The target is an MD-2-related lipid-recognition domain-containing protein from a viral metagenome. Its binding site consists mainly of strands and loops, and the starting binder is an 81-residue miniprotein.

Target sequence: MLKVLLALMTTLFVSSKQLPVATNCDTASLFHIEDINVQYELPPANSTLTVGYTVPKQIEDGLATYKCTLNGIPVINEQAPLCQETTCPIEAAFHNDSNPFQTGLATGTLTCTMKWLATDSSVLRCIRIVETS

Starting binder: MIEKYKFRDADGDRFEFDKITSDGRTALVLFELDDDDDDDDDDERNRYLPGVKPLDDDEAGLSLEELGAKLAAEFKARLRQ

A model of the two together, with the target as the first chain:
């Protein structure tokens, strides 16, 4: 009984460890997400998020938002001009952006939603990253 | 409820510590502040996410100063791994 219980606890512990997962959180957004890739490194990770996306028309400016929850608690709610986060104007073309981000600094389930918004508040791009530690 | 505390640690590094309580749960957020902005606005704290954790039971009695110092030390210890 004790050996079976220890094996079950070991299995549960391993299954609770998760790498960061990045997804497209708005498939109706103006930019068409072609590829999302996370290259994960340990510890503390200087991981790389790479997003390939197609811009169908030139975008002059907008807003970038960055909202995170920890175990459902809103912990971050920030915004900045879009042109501080990327090169503007954003040309009508395919883009492949790679950005570092730190992982392994959260305890719990951290969910971060990063949106780019046009000046009319329509969604240009939505990326969600979930990290469980 | 959000309780905010800006401080310098013993090494002179600048931090902002937020203690966030919602629905009976408390999260602790530590931001490292950057000296390099061309103004003094809030953009400094948005550049980094150095540490985010739930409040542990043994931390419930600590002041903001004690929590901030503890988090800054833990953050720096994690970066050296």

The site includes a largely hydrophobic stretch of the target from Leu70 to Gln79 and a second segment from Gln102 to Leu110. All structures and outcomes here are predictions from models, and none has been checked by experiment. Each variant is compared with the parent sequence, the best design up to that point.

## Variant 1: Ala27Gly/Gly51Asp

Binder Ala27, in strand 3, packs against target Ile73, while Gly51, in strand 4, grazes target Leu105. Ala27Gly/Gly51Asp is predicted to destabilize the complex severely, and no reliable pose emerges. Either the lost methyl group or the charge added near a hydrophobic surface could be responsible.

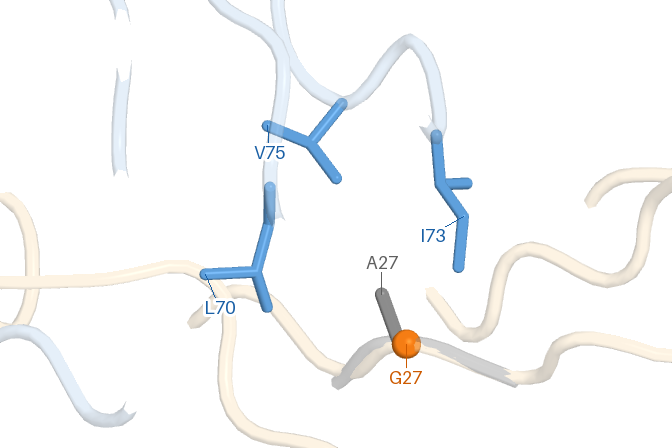
Ala27Gly overlaid on the earlier pose near target Leu70, Ile73 and Val75, with the old side chain gray, the new one orange and target residues blue. Throughout, dashed lines are the polar contacts of just the one model drawn; the text follows the consensus of the predictions, so the two can differ.

## Variant 2: Lys53Arg

Lys53, in binder strand 4, lies at the fringe of target Leu70 and Thr107. With Lys53Arg, predicted affinity is essentially unchanged, and the parent stays. Arginine keeps the positive charge and the same marginal contacts.

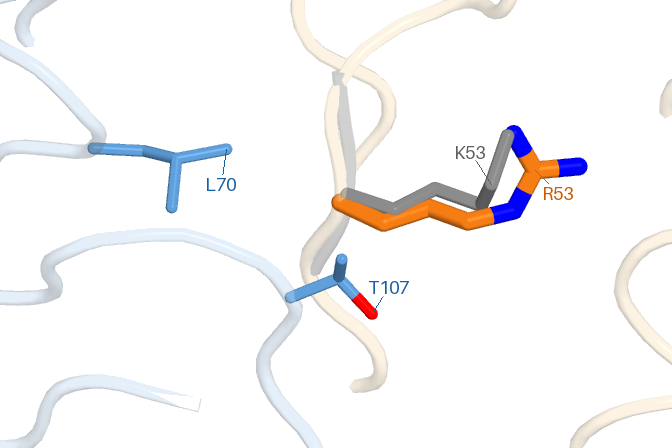
Lys53Arg beside target Leu70 and Thr107.

## Variant 3: Arg25Phe

Arg25, in binder strand 3, rests against target Ile73. Arg25Phe is inferior by the score and is dropped. Its placement is uncertain, but a rigid ring may fit here less readily than a flexible chain.

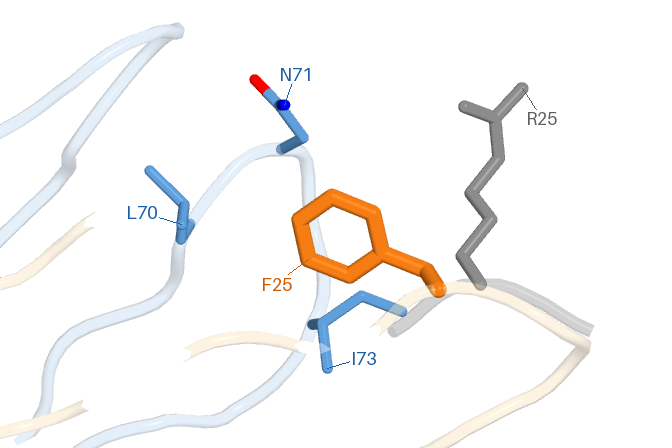
Arg25Phe with target Leu70, Asn71 and Ile73.

## Variant 4: Lys53Leu

Lys53Leu replaces the binder lysine that skims target Leu70 and Thr107. The modelled interface deteriorates sharply, leaving no dependable pose. Such slight contacts do not explain the loss, though this position may prefer a long, charged side chain.

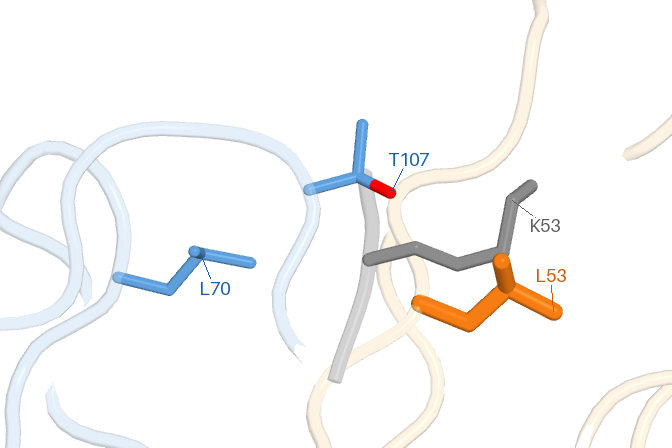
Lys53Leu overlaid on the earlier pose near target Leu70 and Thr107.

## Variant 5: Val29Phe

Val29, in binder strand 3, packs against target Val75. Predicted affinity decreases greatly with Val29Phe, and the binder cannot be placed with confidence. The ring is probably too large for a space that suits valine.

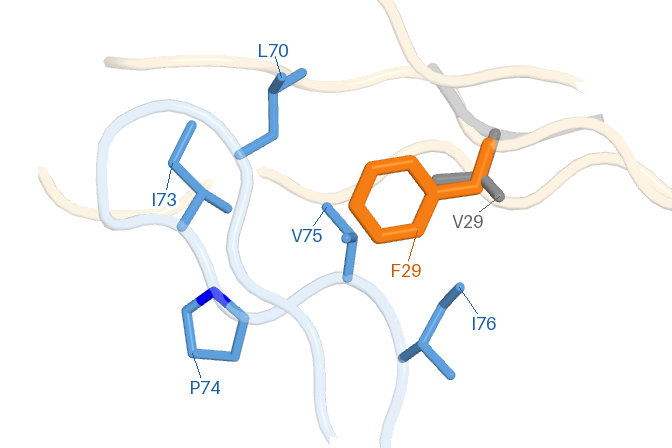
Val29Phe overlaid on the earlier pose near target Leu70 and Ile73 through Ile76.

## Variant 6: Ser22Phe/Arg25Val

Ser22, in binder strand 2, brushes target Ile73, on which Arg25 rests. Ser22Phe/Arg25Val is predicted to destabilize the complex, and its pose is uncertain. Valine may be too short or phenylalanine too bulky, but their effects cannot be separated.

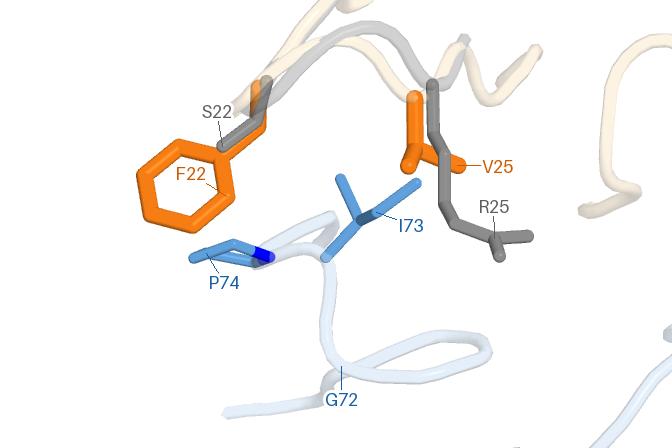
Ser22Phe/Arg25Val with target Gly72, Ile73 and Pro74.

## Variant 7: Arg25Leu/Thr26Val

Arg25Leu/Thr26Val changes the same binder arginine and its strand neighbor, which only grazes target Ile73. The variant is level with the parent by the score and is not adopted. Leu25 still packs on Ile73 and Val26 remains peripheral, suggesting that aliphatic reach matters more than charge at position 25.

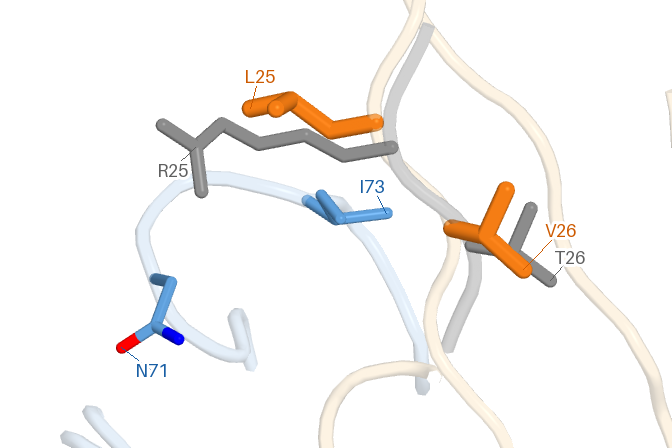
Arg25Leu/Thr26Val with target Asn71 and Ile73.

## Variant 8: Arg78Asn

Arg78, in the binder's helix, hydrogen-bonds to the backbone of target Gly104 and Leu105 and packs against the latter. Arg78Asn leaves predicted affinity about the same, so the parent stands. Asparagine retains only the Gly104 bond, but a new salt bridge between binder Arg47 and target Glu78 may compensate.

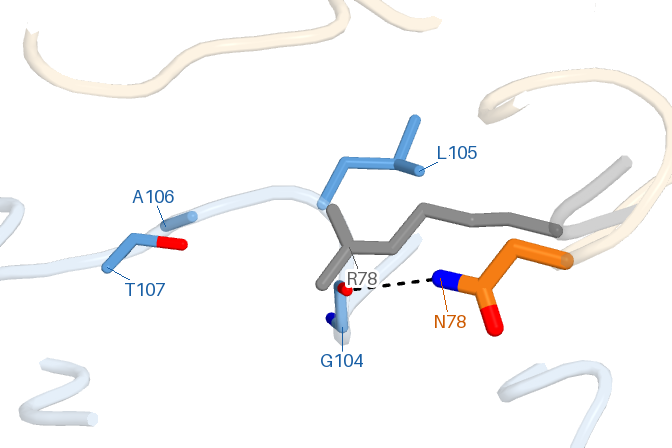
Arg78Asn with target Gly104 through Thr107.

## Variant 9: Ser22His/Glu44Pro

Binder Ser22 scarcely meets target Ile73, and Glu44, in a binder loop, has no lasting target contact. With Ser22His/Glu44Pro the modelled interface improves, and this becomes the parent sequence. His22 packs on target Pro74, while the new proline packs on target Glu78, which also forms a salt bridge with binder Arg47. Added packing and the removal of a negative charge near Glu78 may both help, but neither substitution is tested alone.

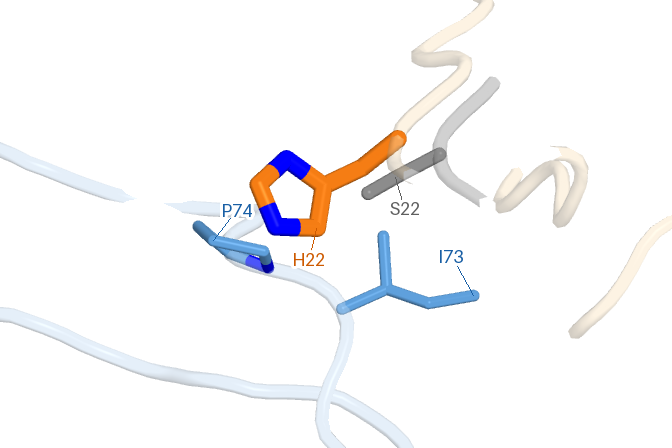
Ser22His with target Ile73 and Pro74.

## Variant 10: Pro50Ala

Pro50, in binder strand 4, lightly touches target Leu105. Pro50Ala is predicted to stabilize the complex and is carried forward. The pose shifts, and Ala50 forms a backbone hydrogen bond with Leu105. Binder Phe31 gains packing on target Ile76, as does Val52 on target Ala106 and Leu110. Proline lacks an amide hydrogen and restricts the backbone, so replacing it plausibly eases strand pairing.

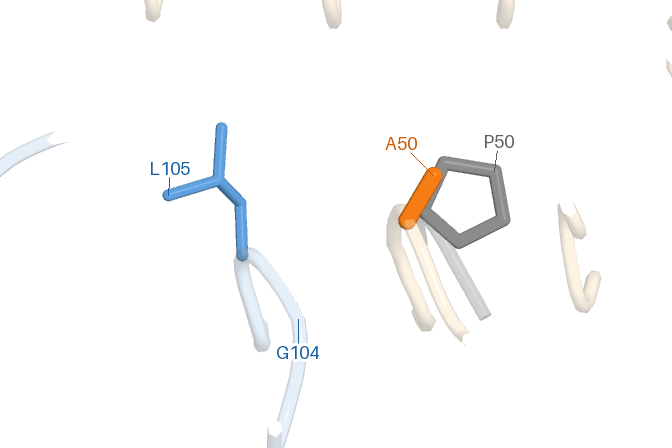
Pro50Ala with target Gly104 and Leu105.

## Variant 11: Leu49Phe/Lys53Pro

In binder strand 4, Leu49 packs on target Ile76, Thr103 and Gly104, while Lys53 skims target Leu70 and Thr107. Leu49Phe/Lys53Pro is far inferior by the score. In a shifted pose, Phe49 lies among target Leu70, Val75, Ile76, Ala106 and Leu110 and bonds to the backbone of Leu105 and Thr107, much as binder Val52 did. Pro53 has no steady contact. Binder Asn46 and Arg47 reach target Gln102, but binder Pro44, Ala50 and Val52 each lose an interaction. The strand appears to have slipped out of register, which either substitution could cause.

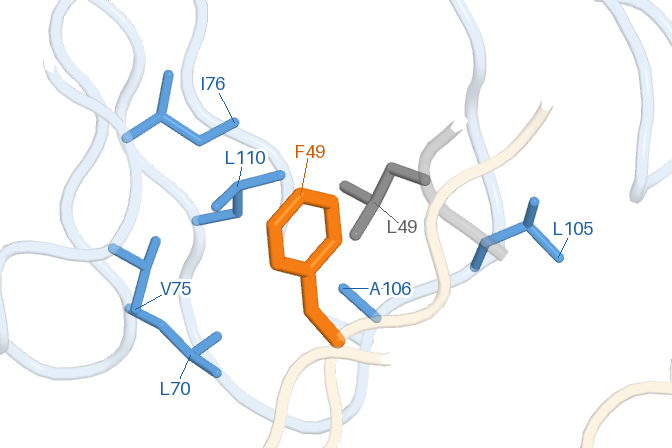
Leu49Phe with target Leu70, Val75, Ile76, Leu105, Ala106 and Leu110, the old binder overlaid on the new pose.

## Variant 12: Lys53Arg

Lys53Arg is now made in the parent carrying His22, Pro44 and Ala50, where the lysine still only grazes target Leu70 and Thr107. Predicted affinity increases, and the variant becomes the parent. Arg53 remains peripheral, but the pose shifts. Target Leu105 gains packing from binder Leu49, while losing that of Phe75 and Arg78 and its bond to Ala50. These contacts do not clearly explain the gain, and the earlier neutral result suggests that it depends on the surrounding sequence.

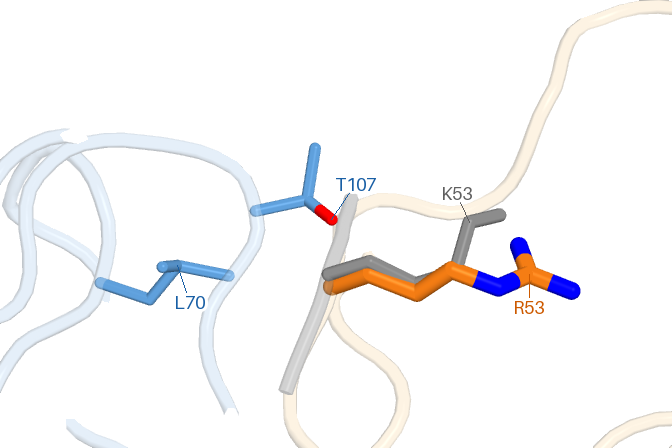
Lys53Arg beside target Leu70 and Thr107.

## Variant 13: Phe31Trp

Phe31, in binder strand 3, now only brushes target Ile76 and Glu78. Phe31Trp is predicted neither to stabilize nor to destabilize the complex appreciably, and is not kept. The larger ring packs on Ile76, so there seems to be room here but little to gain.

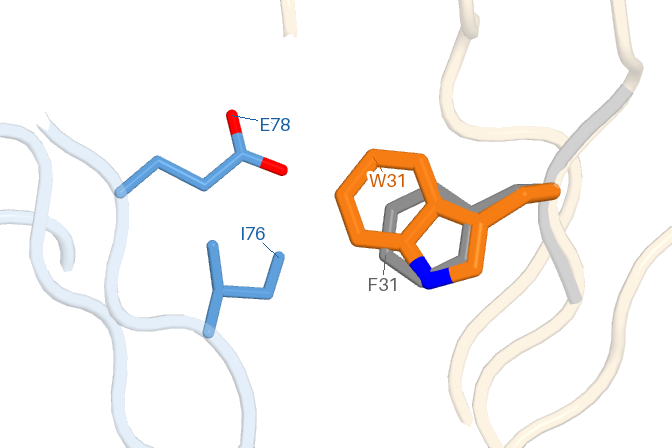
Phe31Trp with target Ile76 and Glu78.

## Variant 14: Ala27Pro/Val52Phe

Binder Ala27 contacts target Ile73. Val52, in binder strand 4, packs on target Leu70 and Ala106 and forms backbone hydrogen bonds with Leu105 and Thr107. Under Ala27Pro/Val52Phe the modelled interface deteriorates drastically, with no trustworthy pose. Proline could distort strand 3, and phenylalanine could crowd the site.

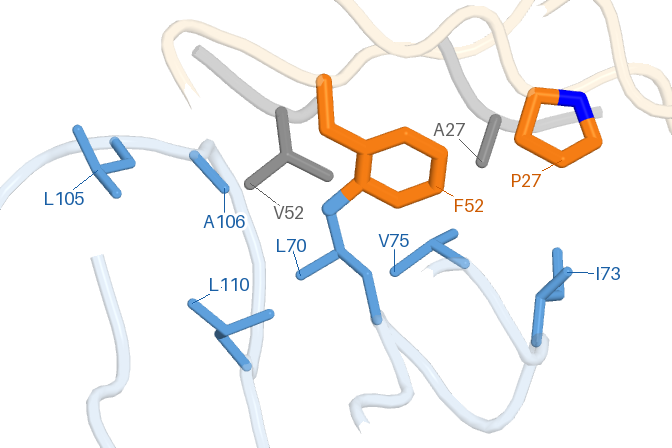
Ala27Pro/Val52Phe with target Leu70, Ile73, Val75, Leu105, Ala106 and Leu110.

## Variant 15: Val52Leu/Leu79Ala

Val52Leu/Leu79Ala alters the same binder valine and a helix leucine that rests on the target's Pro44. Predicted affinity hardly moves, and the parent is retained. Leu52 keeps both backbone bonds and packs on target Val75, Leu105, Ala106 and Leu110. Ala79 loses its contact and binder Pro54 leaves target Leu70, so gains and losses may cancel.

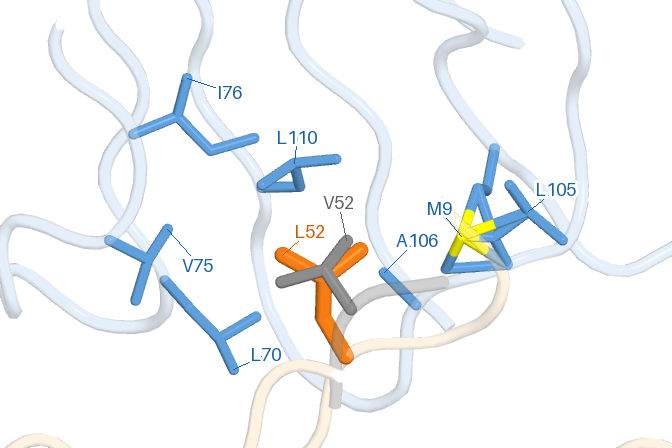
Val52Leu with target Met9, Leu70, Val75, Ile76, Leu105, Ala106 and Leu110.

## Variant 16: Val52Phe

Val52Phe alone replaces the binder valine lying against target Leu70 and Ala106. It is predicted to destabilize the complex strongly. The backbone bonds persist, and the ring additionally reaches target Val75, Ile76, Leu105 and Leu110. Yet binder Pro44, Leu49 and Pro54 lose their packing on target Glu78, Ile76 and Leu70, respectively. The ring probably wins its own contacts by pushing the surrounding interface apart.

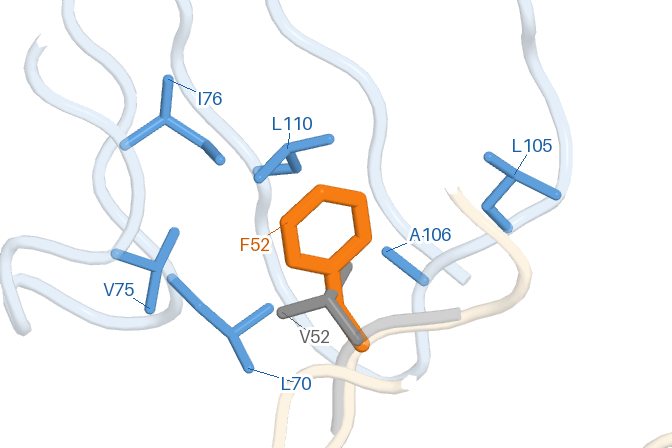
Val52Phe with target Leu70, Val75, Ile76, Leu105, Ala106 and Leu110.

## Variant 17: Val52Pro

Val52Pro changes the binder residue whose backbone pairs with target Leu105 and Thr107. The variant is much inferior by the score and has no credible pose. Proline cannot donate a backbone hydrogen bond, which likely breaks that pairing.

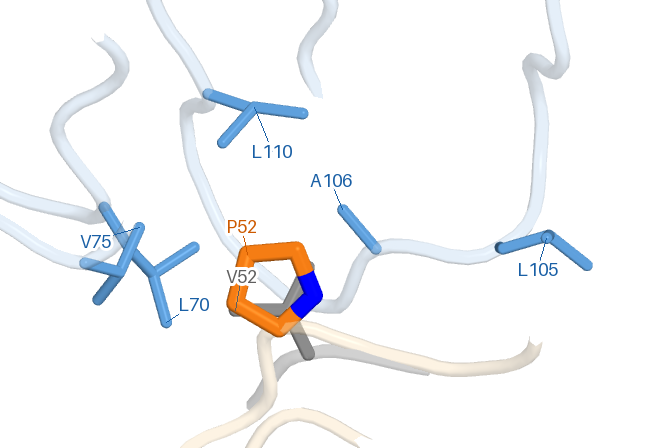
Val52Pro with target Leu70, Val75, Leu105, Ala106 and Leu110.

## Variant 18: Ala50Leu

Binder Ala50 now makes only glancing contact with target Leu105. With Ala50Leu the modelled interface is about as good as before, and the parent stays. Leu50 bonds to the backbone of Leu105 and binder Arg78 to target Thr107, while binder Leu79 leaves the target's Pro44. Backbone character seems to matter more here than side-chain size.

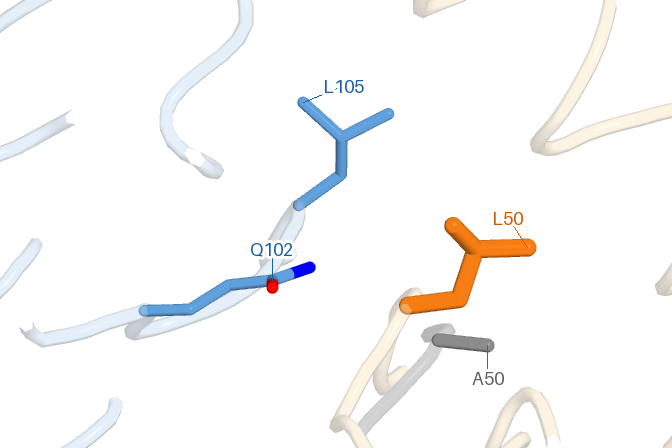
Ala50Leu with target Gln102 and Leu105.

## What the target asks of a binder

The best design is variant 12, which carries Ser22His/Glu44Pro/Pro50Ala/Lys53Arg. It is far superior to the start by the score, and its interface is predicted with confidence.

Final binder: MIEKYKFRDADGDRFEFDKITHDGRTALVLFELDDDDDDDDDDPRNRYLAGVRPLDDDEAGLSLEELGAKLAAEFKARLRQ

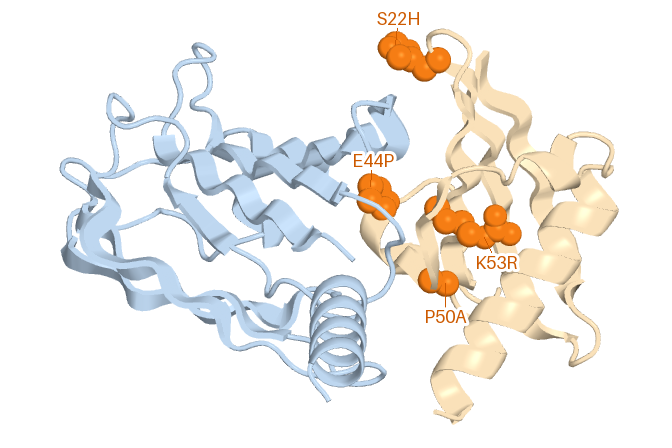
The final complex, with the target pale blue, the binder pale orange and side chains that differ from the start as orange spheres.

The predictions favor a binder strand that pairs with the backbone of target Leu105 and Thr107 through position 52. A medium aliphatic side chain suits that position, with valine packing on target Leu70 and Ala106 and leucine apparently tolerated. Binder Leu49 and Pro54 extend the hydrophobic contact on either side. Position 50 does better with alanine or leucine than proline, and position 53 with a long, positive side chain, arginine in the final design.

Along target Ile73 to Val75, the models favor compact hydrophobic packing from binder Ile20, Ala27 and Val29, with a flexible chain of sufficient reach at position 25. At the margins, binder His22 meets target Pro74, binder Pro44 and Arg47 engage target Glu78, and binder Leu79 covers the target's Pro44.

The predictions argue against phenylalanine at binder positions 25, 29 and 52, proline at 52 and leucine at 53. A larger side chain that touches more of this target does not necessarily raise predicted affinity, especially when it costs its neighbors their contacts.